Designing a minibinder against a plant tryptophan synthase

Our site centres on a phenylalanine in a target strand, which offers a binder both an aromatic ring to lean on and a backbone to pair with. The target is tryptophan synthase from flowering plants (Mesangiospermae). Every structure and binding change here is a computed prediction, not a laboratory observation.

Here is the target: PSQRKSPRHLTAGTPSRGASQQPGRSPPAATMGDGKRSVAETFSNLRERGKTAFIPFITAGDPDLATTSKALRILDSCGSDVIELGVPYSDPLADGPVIQAAASRALKKGTKLGSVLAMLTEVIPELSCPIVLFTYYNPILKSGVRNFMAKIKQAGVHGLVVPDLPLEETTLLRSEATMHDIELVLLTTPTTPTERMKEITKASEGFVYLVS

And here is our 64-residue starting binder: QYGFPLVVNIAELVEEFEKLSPEELAEKLRAREKRERERVRKELGMSEETFEEALAKGDYALSQ

Structure prediction before any mutation:
């Protein structure tokens, strides 16, 4: 009567030849060069089927990056459409208490952007779904916007959420993201006026993130 | 359009993975996502129909 319960179905990294990556895909912007669907294409596909996306969010480095890497594989094997990975930050104005606590634990362990990206470089090739990085603006500025986009693209990141960056201040960031094929996700709130919602939706790549 | 982000605790996820098949774990996570959606919908005072339309348009996606 037992389920075939394997101790580990993480990643399904068992070498089946890329059967999940069928030919006939759209131009490079949609494929990101790694054979995965872009975030925008993922949402377009789900919309056609009348489904909403399953998007887990985890904080990098809580409790550590090795466990974070394992969690990414687990969530991918669970059928995630997109996984959001939060880079811990010391001044997380937009985060709720659960995420703030996770970020605090990760910071105490010394988690830094560079080590997060190193971990992603190793794990993303094993994943089926795209990764969206969730990070505050000041760390991006400290890295230099062009340098930051180049680094996250090289790590295989597909999209970026910057919770403290209002639409009016996105021009440089969006330009650099586009040049590196990084999908910039914009935010709204429940009180956002309809006209502004149209601006945000029009500017956003693939989906809009609602902050409560 | 938008999906609803589900905040997941990594340590708990790894512990559950040792006890559950990936299919069982996925069902548990999706059930939790549905409960969180319902909680948020109620906080916003929206009908089920209106909330689903907002999610499809990307108007009401929550971060936590």
């Amino acid at each position: 009567p037992s389920q075939r319960k394997s101790p580990r179905h993480l990643t399904a990294g068992t070498p089946s030849r890329g059967a999940s990556q069928q030919p006939g895909r759209s131009p490079p912007a949609a494929t990101m060069g790694d054979g995965k669907r872009s975030v925008a294409e993922t949402f377009s596909n789900l919309r056609e089927r009348g489904k909403t996306a399953f998007i887990p969010f985890i904080t990098a480095g809580d409790p550590d990056l090795a466990t974070t890497s394992k969690a990414l594989r687990i969530l991918d094997s669970c059928g995630s459409d997109v996984i959001e990975l939060g880079v811990p930050y010391s001044d997380p104005l937009a985060d709720g208490p659960v995420i703030q606590a996770a970020a605090s634990r990760a910071l105490k362990k010394g988690t830094k952007l560079g080590s997060v990206l190193a971990m992603l470089t190793e794990v993303i090739p094993e994943l089926s779904c795209p990764i969206v990085l969730f990070t505050y603006y000041n760390p991006i500025l400290k890295s230099g916007v062009r340098n930051f986009m180049a680094k996250i693209k090289q790590a295989g990141v597909h999209g970026l959420v910057v919770p403290d960056l209002p639409l009016e201040e996105t021009t440089l960031l969006r330009s650099e993201a586009t040049m590196h094929d990084i999908e910039l996700v914009l935010l709204t709130t429940p009180t956002t006026p309809t006209e502004r919602m149209k601006e945000i939706t029009k500017a956003s790549e693939g989906f809009v993130y609602l902050v409560s | 359009q938008y999906g609803f982000p589900l905040v997941v605790n990594i340590a708990e996820l790894v512990e559950e993975f040792e006890k559950l098949s990936p299919e069982e774990l996925a069902e548990k996570l999706r059930a939790r996502e549905k409960r969180e959606r319902e909680r948020v919908r109620k906080e916003l005072g929206m009908s089920e129909e209106t909330f689903e339309e907002a999610l499809a348009k990307g108007d009401y996606a929550l971060s936590q």

That phenylalanine is target Phe57. The binder's opening loop hydrogen-bonds to its backbone, while two binder helices cover target Phe54, Ile74, Leu75 and Cys78. Each round makes substitutions in the running best, initially this starting design.

1. We begin with p.Gln1Thr/p.Leu29Glu. Binder Gln1 rests on target Phe43 and Arg47, and Leu29, in the binder's second helix, on target Phe54 and Cys78. Predicted affinity falls sharply, and no reliable pose emerges. Burying a carboxylate in a nonpolar patch is a plausible cause, though the two substitutions cannot be separated.

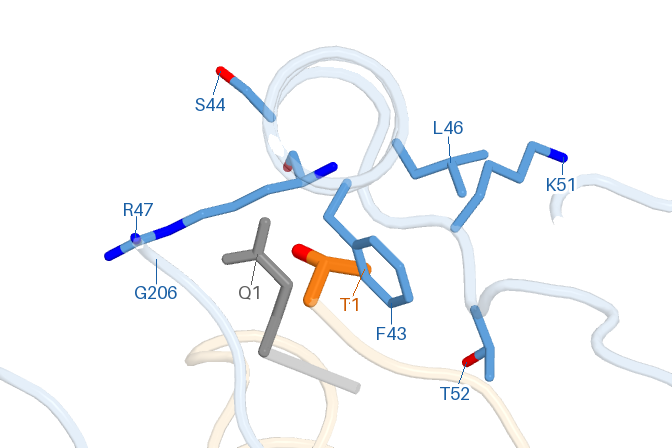
Binder p.Gln1Thr near target Phe43 and Arg47, with the old side chain gray, the new one orange and target residues blue. Each close-up shows one of several predicted models, with close polar atoms joined by dashes; the text goes by what most predictions agree on, which may be fewer bonds.

2. Take p.Pro5Glu/p.Val14Ala. Binder Pro5, in the opening loop, touches target Tyr209; Val14, in the first helix, touches target Lys70. The modelled interface deteriorates. Glu5 meets target Phe57 and Tyr209 but lies near target Glu84, while Ala14 loses contact. Charge repulsion and lost packing may both contribute.

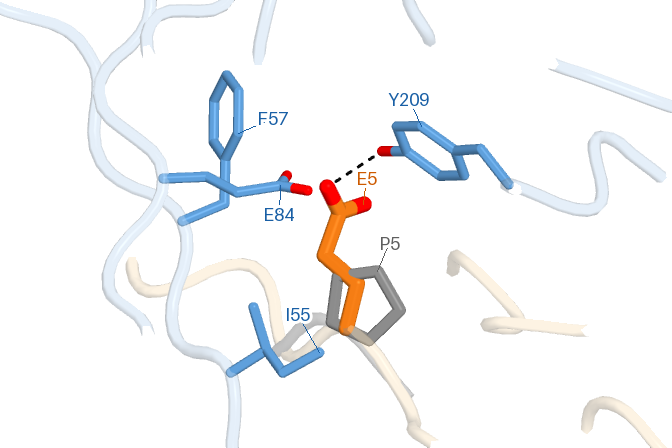
Binder p.Pro5Glu among target Phe57, Glu84 and Tyr209.

3. Now consider p.Leu6Gln/p.Leu29Lys/p.Arg30Pro. Binder Leu6 pairs its backbone with target Ile55 and Phe57. Binder Leu29 and Arg30 share target Phe54, with Arg30 also hydrogen-bonding to target Gly79. The modelled interface deteriorates severely, leaving no dependable pose. A buried charge and a helix-breaking proline are both suspects.

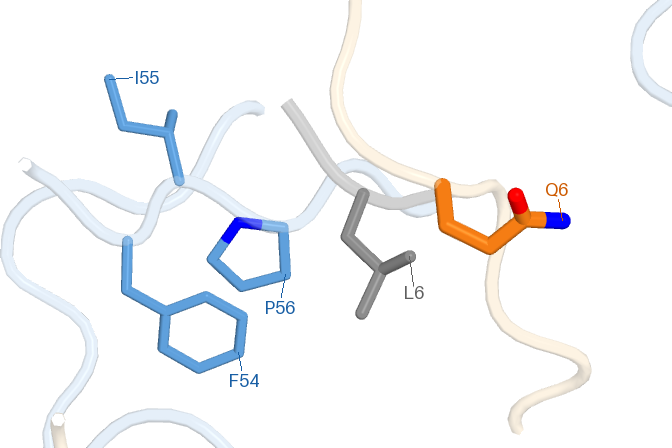
Binder p.Leu6Gln beside target Phe54, Ile55 and Pro56.

4. In p.Pro5Ala/p.Leu62Met/p.Ser63Asp, binder Pro5 starts against target Tyr209. In the binder's tail, Leu62 grazes target Leu210 and Val211, and Ser63 has no regular partner. Predicted affinity falls. Ala5 keeps its contact, neither tail residue engages, and binder Ile10 leaves target Pro63, Thr67 and Thr68 as the pose shifts. No single cause stands out.

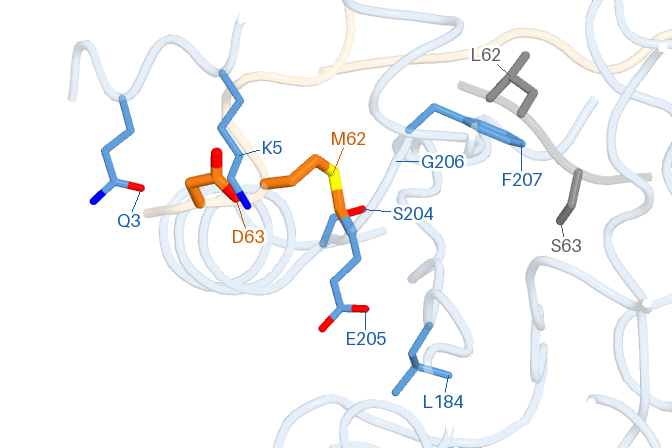
Binder p.Leu62Met/p.Ser63Asp near target Glu205 and Phe207, with the old binder laid onto the new pose.

5. Next, p.Asp59Gly/p.Tyr60Lys changes two tail residues that lack stable target contacts. Predicted affinity holds about level, so the running best stays. Gly59 brushes target Thr188 and Met197; Lys60 pairs its backbone with target Thr188 and touches Thr189. These added contacts bring no evident benefit.

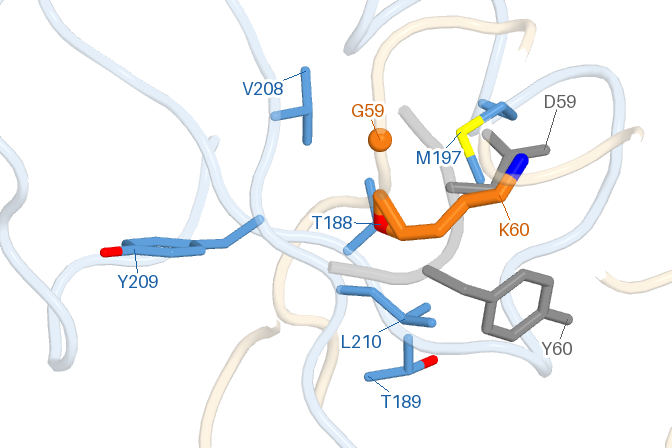
Binder p.Asp59Gly/p.Tyr60Lys near target Thr188, Thr189 and Met197, with the old binder laid onto the new pose.

6. We turn to p.Val8Ile/p.Leu29Lys/p.Gln64Asn. Binder Val8 pairs with target Phe57 and touches Ile58, binder Leu29 covers target Phe54 and Cys78, and binder Gln64 is free. There is a steep fall in predicted affinity, with no trustworthy pose. Every variant charged at position 29 has now lost its pose, suggesting that this position needs a nonpolar side chain.

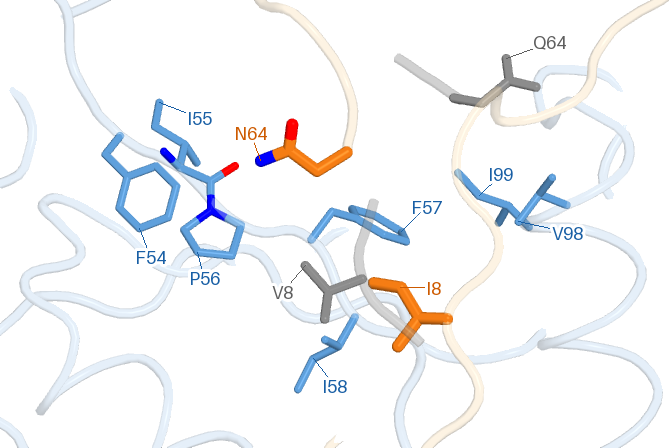
Binder p.Val8Ile/p.Gln64Asn near target Phe57, Ile58 and Ile99, with the variant laid onto the earlier pose.

7. This round brings p.Pro5Ser/p.Val14Leu/p.Tyr60Val. Binder Pro5 and Val14 touch target Tyr209 and Lys70 respectively, while binder Tyr60 is unengaged. The modelled interface improves, and all three substitutions enter the running best. In a shifted pose, Ser5 hydrogen-bonds to target Glu84 and pairs its backbone with target Phe207. Leu14 keeps target Lys70, and Val60 stays free. A hydroxyl plausibly suits the nearby acid better than proline, alanine or glutamate does, though serine is not tested alone.

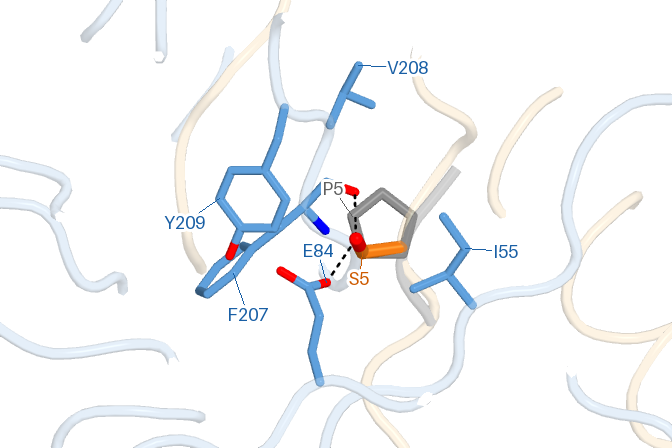
Binder p.Pro5Ser among target Glu84, Phe207 and Tyr209.

8. On that background comes p.Leu13Ile/p.Leu44Thr. Binder Leu13, in the first helix, nestles among target Ala71, Ile74 and Leu75; Leu44, in the second, currently touches target Glu199 and Ile200. Predicted affinity falls a long way. Ile13 loses target Ala71, and Thr44 disengages. Branching close to the backbone may fit poorly in either helix.

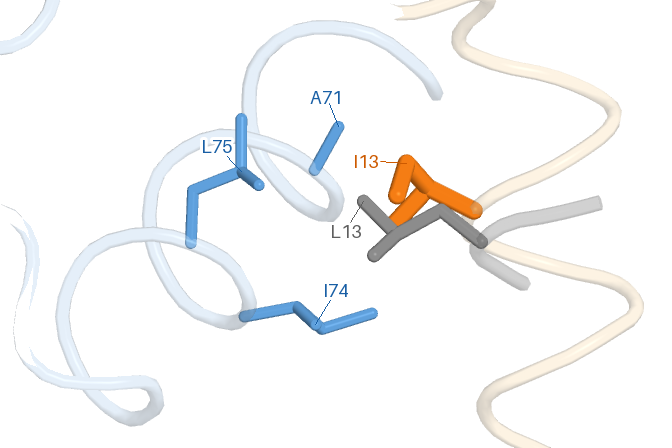
Binder p.Leu13Ile against target Ala71, Ile74 and Leu75.

9. With p.Leu13Met/p.Ser63Tyr, we revisit that leucine on the target helix, along with binder Ser63, which skims target Ile99. The modelled interface deteriorates. Met13 makes no lasting contact, binder Leu14 leaves target Lys70, and Tyr63 only grazes target Leu210. Both replacements for Leu13 are hydrophobic, so shape probably matters here too.

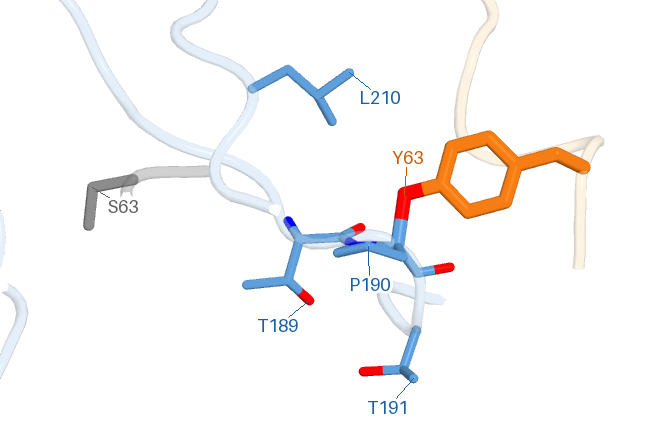
Binder p.Ser63Tyr near target Pro190 and Leu210, with the old binder laid onto the new pose.

10. What about p.Gln1Met/p.Val60Phe? Binder Gln1 now lightly touches target Phe43, Arg47, Lys51 and Val211, and binder Val60 has no fixed partner. Predicted affinity is essentially unchanged, and neither substitution is kept. Met1 settles on target Phe43 and Arg47, and Phe60 on target Leu210, but binder Tyr2 loses target Tyr209, perhaps offsetting those gains.

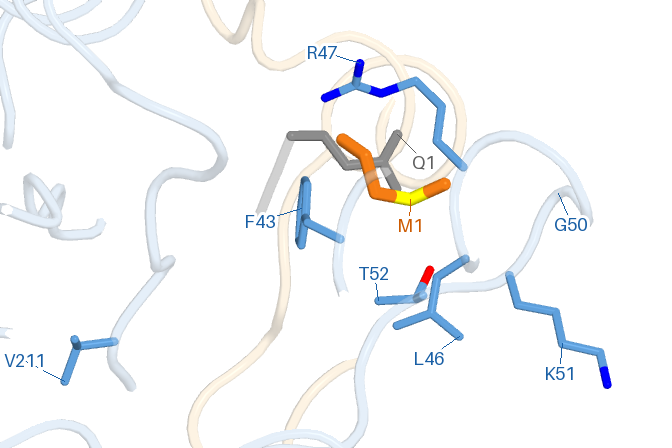
Binder p.Gln1Met beside target Phe43, Arg47 and Lys51.

11. Next is p.Tyr2Phe/p.Val7Lys/p.Gly58Met. Binder Tyr2 contacts target Phe43 and Tyr209; binder Val7 contacts target Phe57, Ile99 and Glu205; binder Gly58 brushes target Thr188. The modelled interface deteriorates greatly. Phe2 keeps only glancing contacts, and Lys7 lies against target Phe57 and Ile99, although Met58 gains target Thr189, Pro190 and Met197. A charge on that greasy surface may be the main cost.

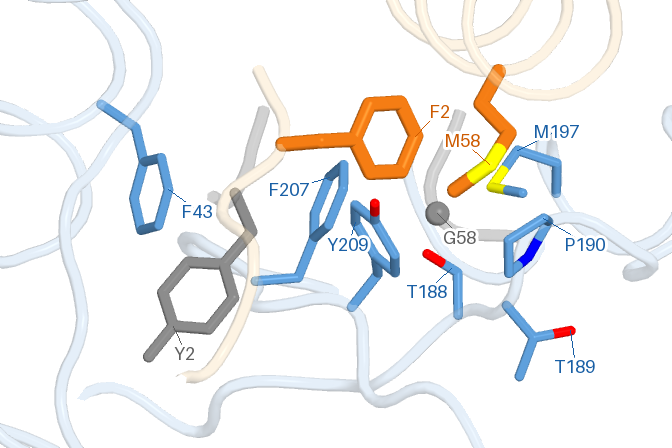
Binder p.Tyr2Phe/p.Gly58Met with target Phe43, Pro190, Met197 and Tyr209.

12. Consider p.Pro22Ile/p.Leu62Arg. Binder Pro22, early in the second helix, skims target Ser77 and Cys78, and binder Leu62 skims target Val208. Predicted affinity rises, and both substitutions join the running best. Ile22 rests on target Ser77. Arg62 forms salt bridges with target Glu84 and Asp95, hydrogen-bonds to target Tyr209, and lies against target Phe57, Ile99 and Phe134. Binder Gly58 and Val60 also gain backbone pairing with target Val208. Arginine's long stem and charged tip appear to suit this aromatic, acidic pocket, though Ile22 may contribute.

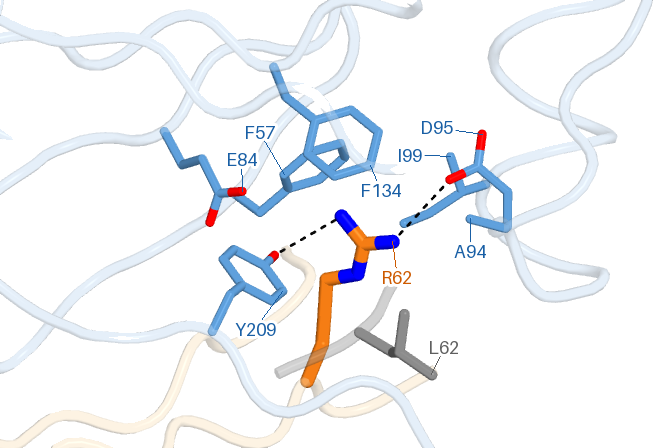
Binder p.Leu62Arg among target Phe57, Glu84, Asp95 and Tyr209, with the old binder laid onto the new pose.

13. We move to p.Gln1Leu/p.Val8Ile/p.Phe17Ala. Binder Gln1 now touches target Gly206 and Phe207; binder Val8 touches target Pro56, Ile58 and Leu75; binder Phe17 touches target Ile74. The modelled interface is about as good as before, and the running best stands. Leu1 moves to target Phe43 and Arg47, Ile8 keeps its backbone pairing but loses target Leu75, and Ala17 still reaches target Ile74. These positions seem fairly tolerant.

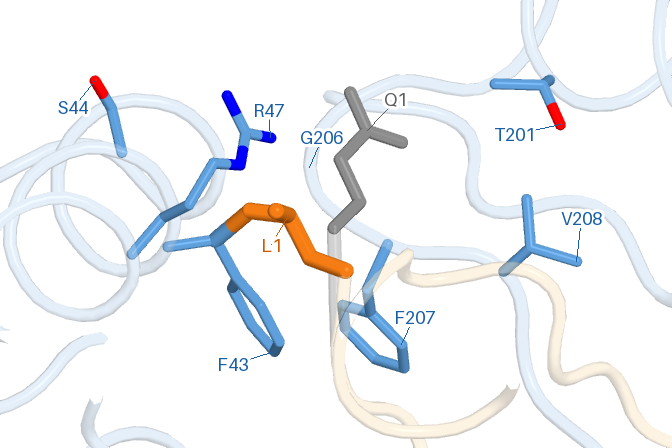
Binder p.Gln1Leu with target Phe43, Arg47, Gly206 and Phe207.

14. In p.Tyr2Trp/p.Ala26Trp/p.Leu29Val, binder Tyr2 starts on target Thr52, Ala26 on target Cys78, and Leu29 on target Phe54 and Cys78. Predicted affinity falls heavily. Trp2 keeps its partner, Trp26 spreads over target Phe54, Cys78 and Gly79, and Val29 loses target Cys78. Binder Arg30 also loses its hydrogen bond to target Gly79. Extra bulk at 26, shorter reach at 29, or both may unsettle this helix.

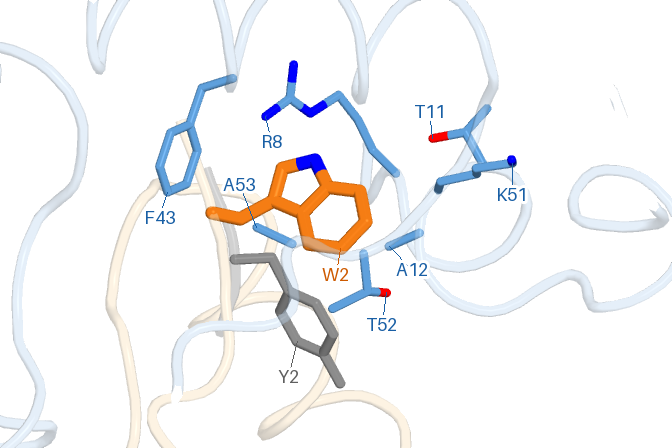
Binder p.Tyr2Trp near target Phe43, Lys51 and Thr52.

15. Now take p.Tyr2Ala/p.Leu44Lys/p.Gln64Asp. Binder Tyr2 touches target Thr52, Leu44 touches target Pro190, and Gln64 lies along target Asp95, Gly96 and Ile99. Predicted affinity scarcely moves, and nothing is carried forward. Ala2 and Lys44 make only faint contacts, while Asp64 hydrogen-bonds to the backbone of target Gly96, Val98 and Ile99. Binder Arg62 loses its salt bridge to target Glu84, so gains and losses may cancel.

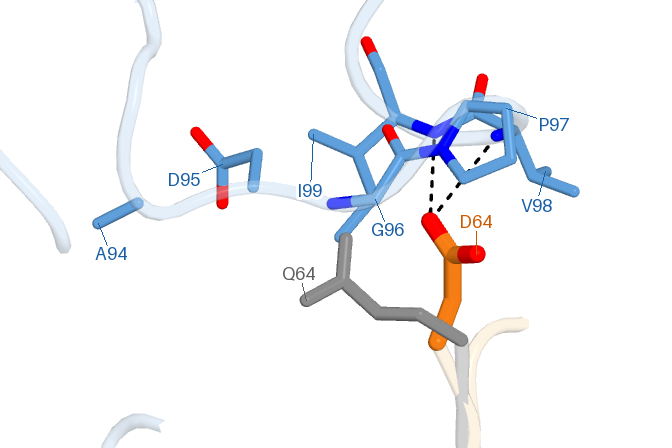
Binder p.Gln64Asp beside target Gly96, Val98 and Ile99.

16. Here is p.Leu6Phe/p.Glu33Gly. Binder Leu6 pairs with the backbone of target Ile55 and Phe57, and Glu33, in the second helix, leans on target Phe54. The modelled interface holds steady, as does the running best. Phe6 preserves the pairing and adds packing against target Phe54, Ile55 and Pro56, possibly compensating for the contact that Gly33 gives up.

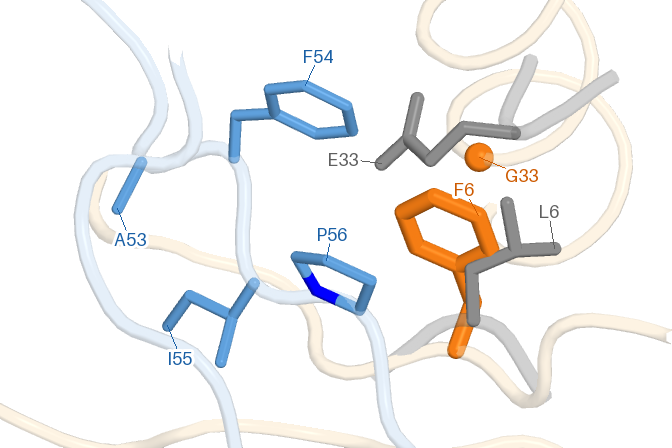
Binder p.Leu6Phe/p.Glu33Gly beside target Phe54, Ile55 and Pro56.

The overall best is therefore the design from round 12, carrying p.Pro5Ser/p.Val14Leu/p.Pro22Ile/p.Tyr60Val/p.Leu62Arg. Its predicted affinity is far above that of the start, and its interface is modelled with confidence.

Its sequence is: QYGFSLVVNIAELLEEFEKLSIEELAEKLRAREKRERERVRKELGMSEETFEEALAKGDVARSQ

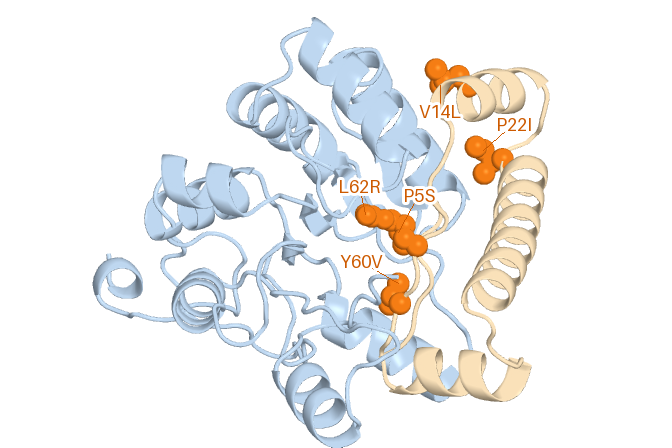
The whole final complex, with the target pale blue, the binder pale orange and side chains that differ from the start as orange spheres.

So what does this target want? The predictions favor backbone pairing from binder positions 6 and 8 to the target's Phe57 strand, with a nonpolar residue at 7. They favor leucine at 13, against target Ala71, Ile74 and Leu75, and leucine at 29, against target Phe54 and Cys78, alongside a small residue at 26 and a hydrogen-bonding arginine at 30.

Around target Glu84 and Asp95, they favor a small hydrogen-bond donor at binder position 5 and arginine at 62, with the tail's backbone paired to target Val208 and Leu210. Binder positions 1, 2, 17, 33 and 44 look more forgiving. Because substitutions always come in groups, each of these preferences is an inference. On that footing, the predictions argue against charge at 7 or 29, an acid at 5, reshaping Leu13, bulk at 26 and proline in the middle of the second helix.